# Minibinder interface with a hemerythrin-like protein

## The starting design

The starting design is a 71-residue helical minibinder lying against a helical face of a hemerythrin-like domain-containing protein from Alphaproteobacteria.

Target sequence: MHIHPTDGGAEGDSPVSELISTFFKAKQDQLSLCDQLEDIADSLPDRVNRQKCLYAAAALAPMIRRTHTFEEEVLFPKLAGLMGSDPLGPKALERFRFEHCEDECFAEELTEALLDLGRGRENINVEATAYMLRGFFEALRRHIAAEQEIVQRYAH

Starting binder sequence: RSYPVEGLEEHRQTLARLAAEGEETPEERRALEELTELIAKVAAEGTTDGDLDEVKRLLRVVIKAMRRVAQ

Predicted starting complex, target first:
């Protein structure tokens, strides 16, 4: 069941404009998450805030999956209809589906690492954890920028 | 080349470096072979949904290798 309540449903004239608004809001939330993950990475090894780690662990995978589901099931089909015969459009969507796969995989692994940090587990490989955090939020920032460019190109 | 191929090749190179830094595990050796085969398939035929599931599995091997070497 979709959990978004309708606000009366008729506010905008175009379903596309509502989808674009939803897209940009989701990207703002993902960038905020990147900032939180960067703060955690910067806090390693000696200044770890365990509650921030537990909060991030709870938020990460659901936010990523929710955004990817919206994009792949709702937004991307609409964009494909707007791309016409432009061969660069479908290639960009193929790239984004691949990057979604990468981001989901790393989000699952990071969730376990963040839980370990938040629970104060001994024998945590802090250097590996910081490396994975930085790799993840840098890749996600690049992914966000690329998607925003494509949305701006085809959804005007 | 297409971005899915370039991305997979970067992961393959990362795993190869990690395997060389310590005693390579059988899982890592198999994953390197499987990444090589997947790259060739994607380059020739493009990416299918089944390929994306395989990418997830192989990336988990890369992540395990990172943890093994960095300890």

All structures and effects on binding here are a prediction model's judgments, not measurements.

Binder helix 1 gathers Tyr3, Pro4 and Leu8 around target Phe98, while its His11 hydrogen-bonds to target Glu102. Binder helix 3 lays Leu52, Val55, Leu59 and Ile63 along a nonpolar strip of target Phe98, Cys101, Cys105 and Phe106. Alongside, binder Lys56, Arg60 and Arg67 form salt bridges with target Glu104, Glu108 and Glu109, respectively.

Each trial swaps binder residues in the baseline, the best design so far, and is compared with it.

## Helix 1 and helix 3

Trial 1 combines Tyr3→Phe and Leu59→Gln, and predicted affinity decreases. The variant cannot be placed reliably. Tyr3 rests against target Arg95, Phe98 and Glu99, and Leu59 against target Glu102 and Cys105. Either the missing hydroxyl or a polar amide on the nonpolar strip could be responsible.

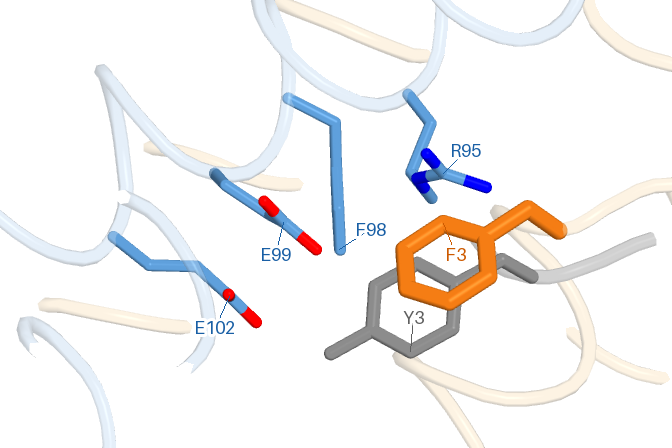
Tyr3→Phe beside target Arg95, Phe98 and Glu99, with the old side chain gray, the new one orange and target residues blue. These views use one predicted model apiece and draw its polar contacts as dashes; a bond that most other predictions lack is treated as absent in the text.

Trial 2, Leu8→Arg with Lys56→Tyr, is expected to reduce affinity sharply. No dependable pose emerges. The swaps put a charge where leucine meets target Phe98 and remove the charge that pairs with target Glu104, both plausible costs.

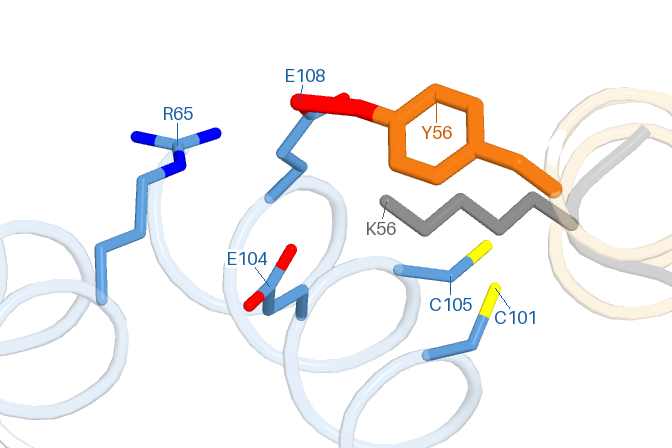
Lys56→Tyr near target Cys101, Glu104 and Cys105.

Trial 3 makes Gly7→Ala and Arg60→Lys, and the variant is predicted to bind more tightly. Alanine's methyl group packs against target Phe98, which glycine only grazes, and lysine preserves the salt bridge to target Glu108. Extra packing or a steadier helix may help, though neither swap is tested alone. Both enter the baseline.

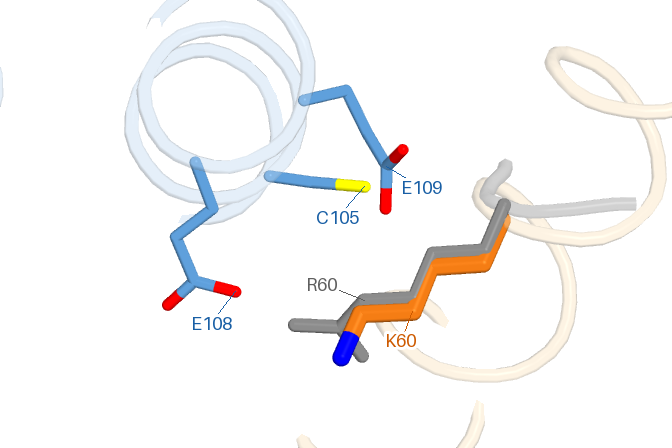
Arg60→Lys near target Cys105, Glu108 and Glu109.

In trial 4, Arg67→His increases predicted affinity. Arginine forms a salt bridge with target Glu109, hydrogen-bonds to its backbone and touches target Met132. Histidine hydrogen-bonds to that glutamate and packs against it. The compact ring may fit better, even though binder Lys60 loses its salt bridge. His67 is kept.

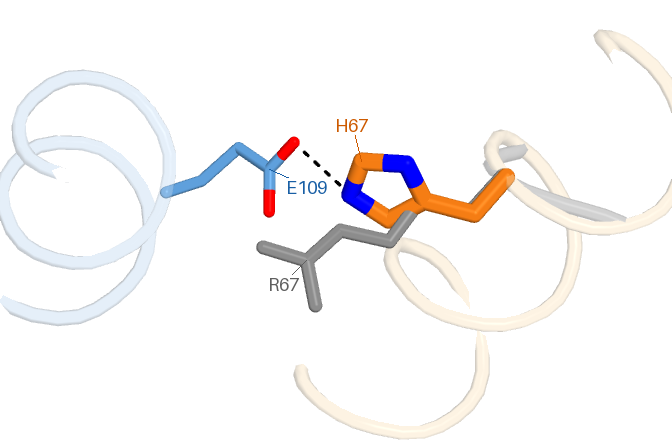
Arg67→His at target Glu109, with the old binder overlaid on the new pose.

## The binder loop and helix 2

Trial 5, Thr48→Phe, greatly decreases predicted affinity. Threonine has no lasting target contact, whereas phenylalanine packs against target Glu94 and Phe98 and hydrogen-bonds to the glutamate through its backbone. Neighbouring binder Asp49 loses its salt bridge to target Arg97, but the contacts do not clearly explain so large a drop.

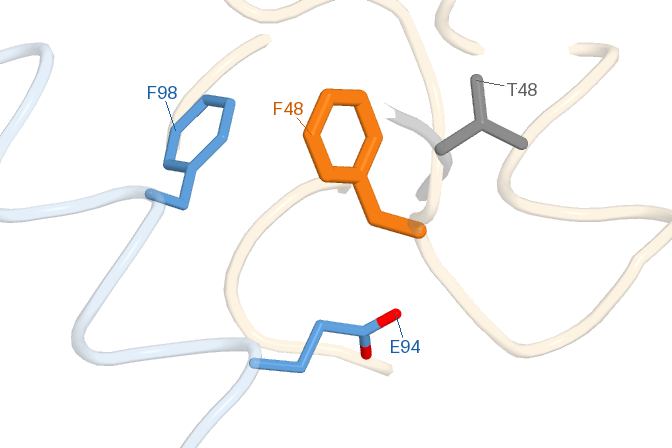
Thr48→Phe at target Glu94 and Phe98, with the old binder overlaid on the new pose.

With Glu45→Ala in trial 6, the design is predicted to bind much more weakly. Neither residue engages the target from this helix 2 position. Binder His67 stops packing against target Glu109, so the effect may be indirect.

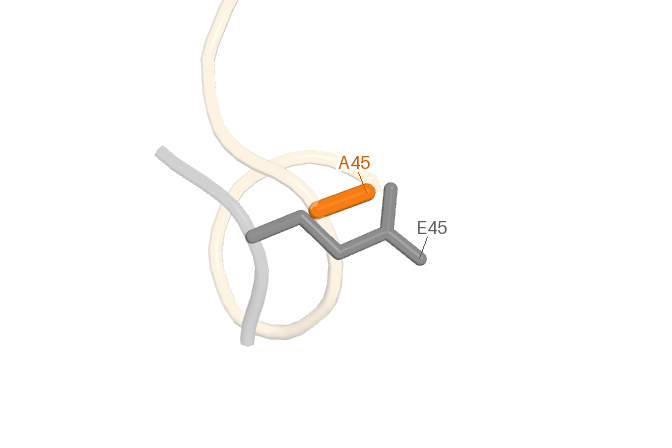
Glu45→Ala, with no target residue close enough to draw.

## Helix 3 and the loop before it

Trial 7 pairs Lys56→Glu with Ile63→Thr, and predicted affinity falls steeply. There is no trustworthy pose to inspect. Glutamate could repel target Glu104, the lysine's partner, while threonine offers less nonpolar surface to target Cys105 and Phe106.

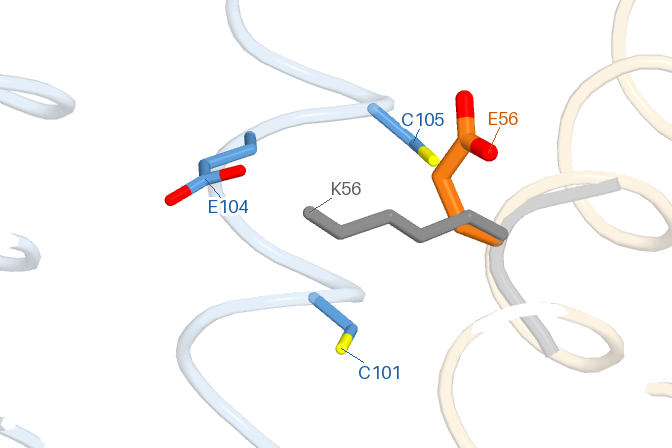
Lys56→Glu near target Cys101, Glu104 and Cys105, with the variant overlaid on the earlier pose.

Trial 8, Leu52→Val with His67→Arg, is expected to reduce affinity greatly. The variant's placement is uncertain. Valine may fall short of target Arg97, Phe98 and Cys101, which leucine reaches, and arginine undoes the swap favored in trial 4.

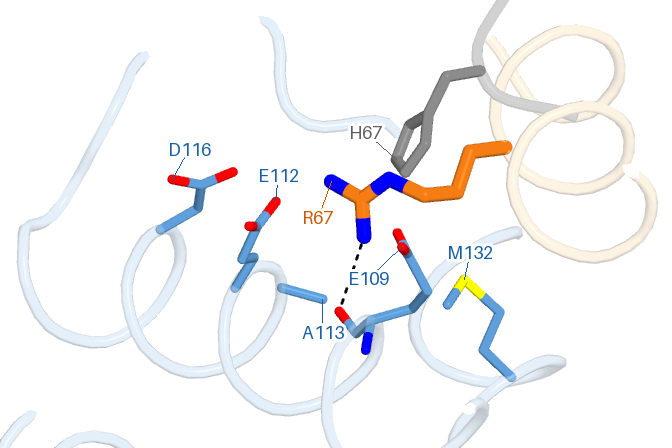
His67→Arg near target Glu109, Glu112 and Met132.

Trial 9 makes Asp49→Asn and His67→Leu, and predicted binding is far weaker. Neutral asparagine gives up the salt bridge to target Arg97. Leucine, whose side chain cannot hydrogen-bond, leaves target Glu109 for target Met132. Either lost polar interaction could matter.

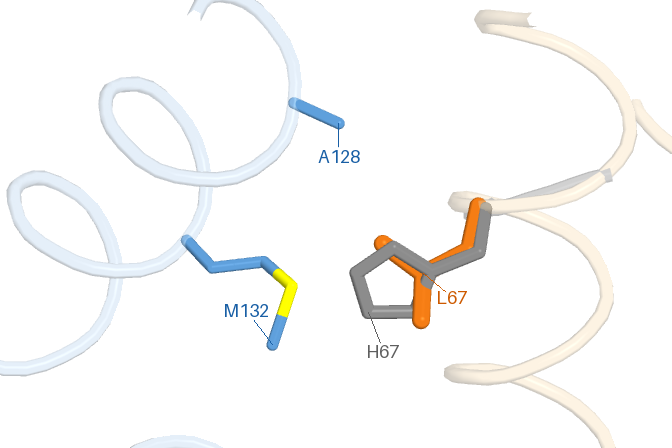
His67→Leu near target Ala128 and Met132, with the old binder overlaid on the new pose.

## The target surface from Glu94 to Phe106

Trial 10 combines Pro4→Val and Asp51→His, and predicted affinity increases greatly. Valine touches target Glu94 and Phe98 as proline does, binder position 51 has no steady contact before or after, and binder Asp49 loses its salt bridge. These contacts do not explain the gain, although valine may let helix 1 settle differently than rigid proline does. Both swaps carry forward.

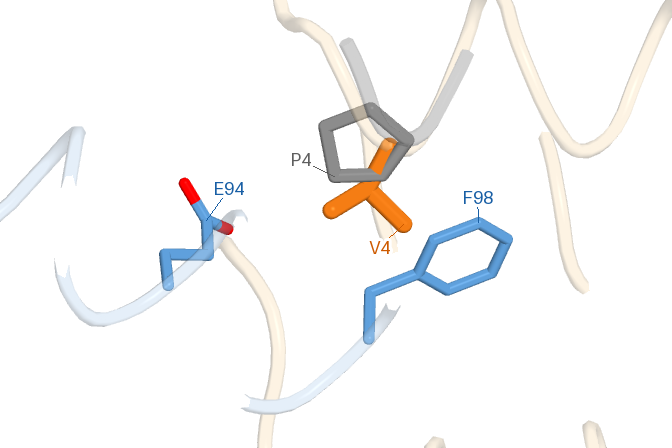
Pro4→Val beside target Glu94 and Phe98.

In trial 11, Leu59→Phe is expected to reduce affinity. The ring keeps leucine's contacts with target Glu102 and Cys105 and adds target Phe106, but binder Lys56 comes away from that cysteine. The extra bulk may disturb a snug fit.

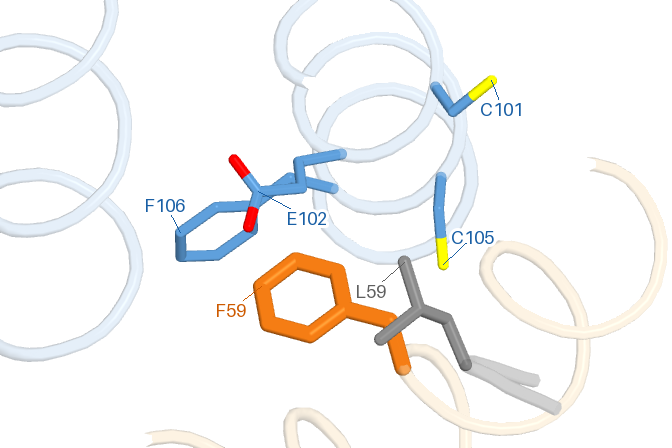
Leu59→Phe among target Cys101, Glu102, Cys105 and Phe106.

Trial 12, Asp49→Glu with Lys56→Glu, is predicted to bind far more weakly. The model settles on no reliable arrangement. Binder Asp49 only skims target Arg97 in this baseline, so charge reversal opposite target Glu104 is the likelier cause, though it is not isolated.

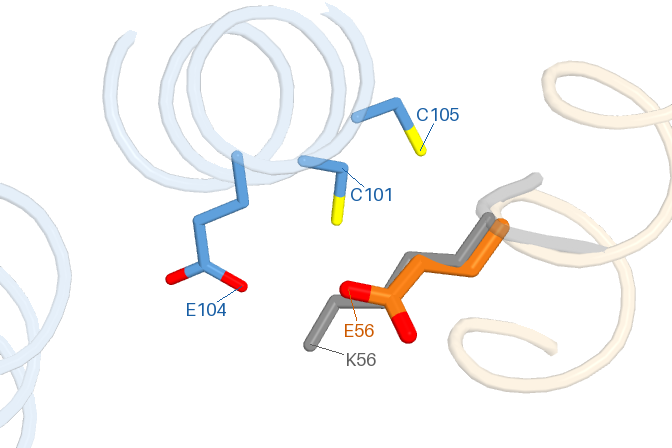
Lys56→Glu beside target Cys101, Glu104 and Cys105, with the variant overlaid on the earlier pose.

Trial 13 joins Lys56→Ala to Ile63→Thr, and predicted affinity drops sharply. Alanine loses both the salt bridge to target Glu104 and the packing against target Cys101 and Cys105. Threonine retains target Phe106 and Glu109 but also loses Cys105. This suggests that shortening these side chains is costly even without charge repulsion.

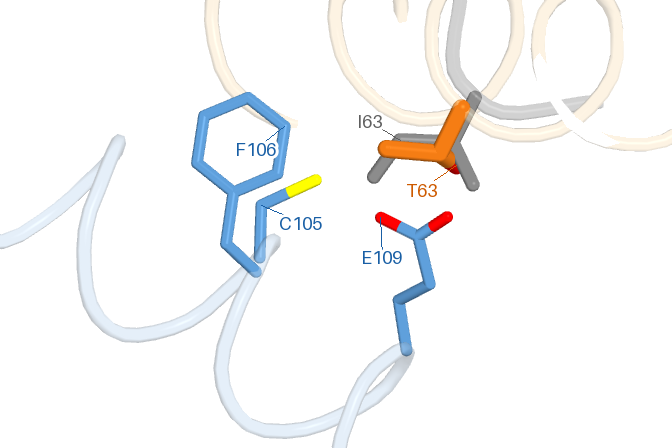
Ile63→Thr near target Cys105, Phe106 and Glu109.

## The tip of helix 1 and the nearby loop

Trial 14, Val4→Pro with Leu32→Ala, greatly decreases predicted affinity. Proline keeps target Phe98 but loses target Glu94, and binder Tyr3 loses its packing with target Arg95 and hydrogen bond to target Glu99. Together with trial 10 this points toward valine, but shrinking Leu32, away from the interface, could also weaken the binder's fold.

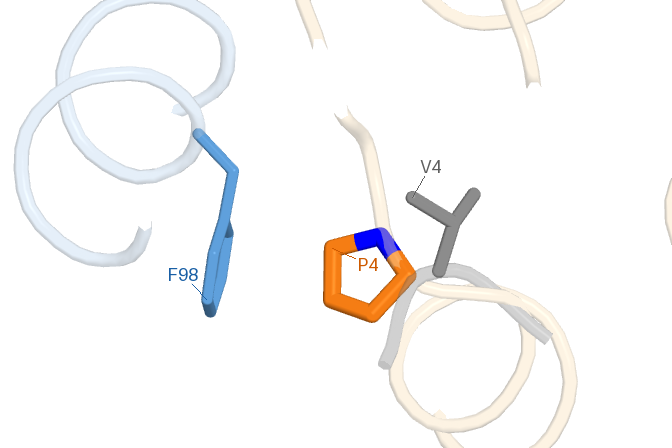
Val4→Pro at target Phe98, with the old binder overlaid on the new pose.

In trial 15, Tyr3→His leaves predicted affinity essentially unchanged. Histidine still touches target Arg95 and hydrogen-bonds to target Glu99, but no longer reaches target Phe98, suggesting that contact is dispensable here. The baseline keeps tyrosine.

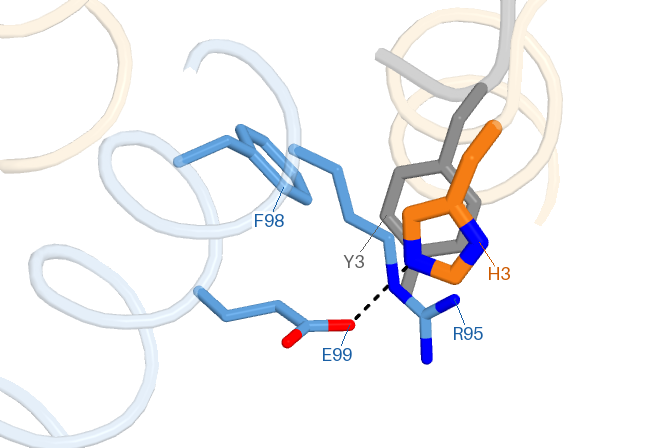
Tyr3→His near target Arg95, Phe98 and Glu99.

Trial 16 pairs Tyr3→Leu with Thr48→Phe and is expected to enhance affinity. Leucine lies against target Lys91 and Arg95, giving up target Phe98 and Glu99. Phenylalanine, unlike threonine, packs against target Glu94, Arg97 and Phe98. Since Thr48→Phe is unfavorable in trial 5, context seems to matter: Leu3 may leave room for the ring, or Val4 and His51 may alter its surroundings. Both swaps join the baseline.

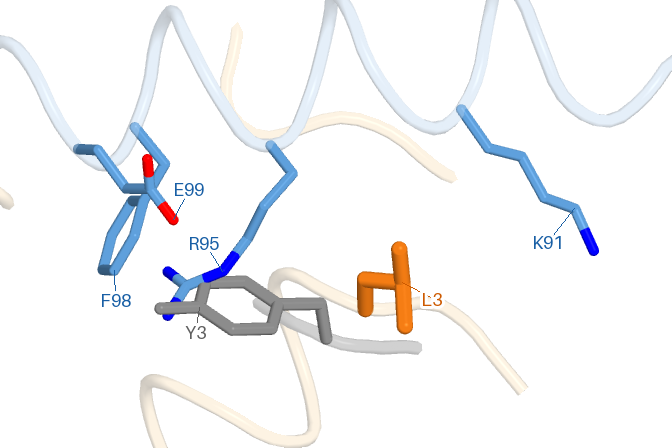
Tyr3→Leu near target Lys91, Arg95, Phe98 and Glu99.

## Along helix 3

Trial 17 makes Leu59→Arg and His67→Asn, and the variant is predicted to bind much more weakly. Arginine keeps target Glu102 and Cys105 but loses target Phe98 and Cys101. Asparagine drops the hydrogen bond to target Glu109 and merely brushes target Ala128 and Met132. Helix 3 probably fits less closely, as its Ile63 also leaves target Cys105.

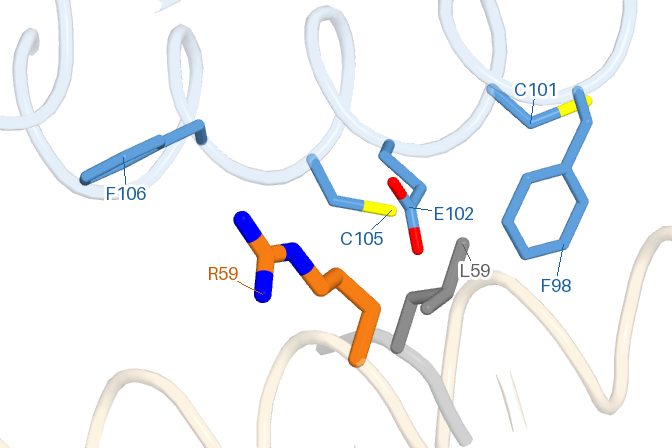
Leu59→Arg among target Phe98, Cys101, Glu102 and Cys105.

Trial 18, Asp49→Gly with Leu52→Pro, decreases predicted affinity. Glycine forfeits the salt bridge to target Arg97, while proline, like the leucine it replaces, hardly reaches target Cys101. The lost charge or an altered backbone entering helix 3 may be responsible.

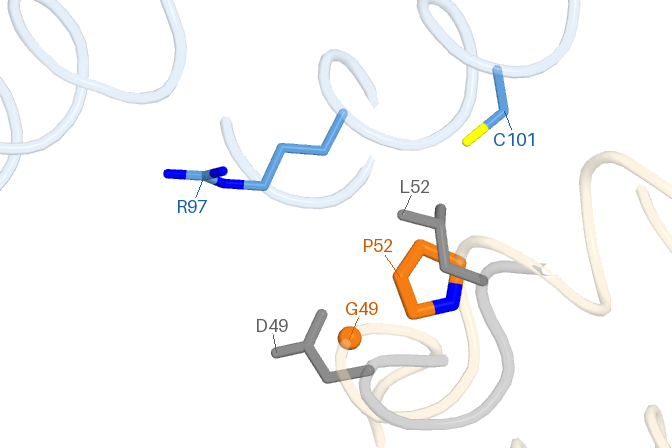
Asp49→Gly and Leu52→Pro near target Arg97 and Cys101.

## The whole interface

The best design comes from trial 16 and is predicted to bind far more tightly than the start. It carries Tyr3→Leu, Pro4→Val, Gly7→Ala, Thr48→Phe, Asp51→His, Arg60→Lys and Arg67→His.

Final binder sequence: RSLVVEALEEHRQTLARLAAEGEETPEERRALEELTELIAKVAAEGTFDGHLDEVKRLLKVVIKAMHRVAQ

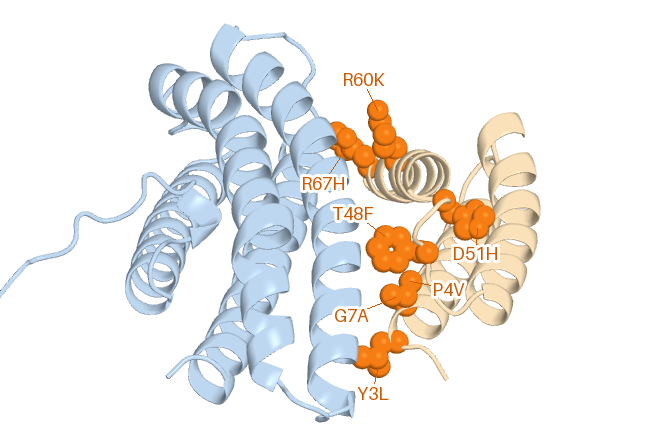
The final complex, with the target pale blue, the binder pale orange and side chains that differ from the start as orange spheres.

The predictions favor a nonpolar cluster around target Phe98, built from binder Val4, Ala7, Leu8, Val55 and, in the final context, Phe48. They favor medium-sized aliphatic side chains, binder Leu59 and Ile63, over target Cys101, Cys105 and Phe106. Along the acidic edge, the preferred design sets positive Lys56, Lys60 and Lys64 against target Glu104, Glu108, Glu109 and Glu112. Binder His67 combines packing with a hydrogen bond to target Glu109, and binder Asp49 pairs with target Arg97.

The predictions disfavor replacing binder Lys56 or His67, putting an aromatic, polar or charged residue at position 59, and shrinking Ile63 to threonine, although much of this evidence comes from paired swaps. They also favor retaining binder Glu45, despite its lack of steady target contact.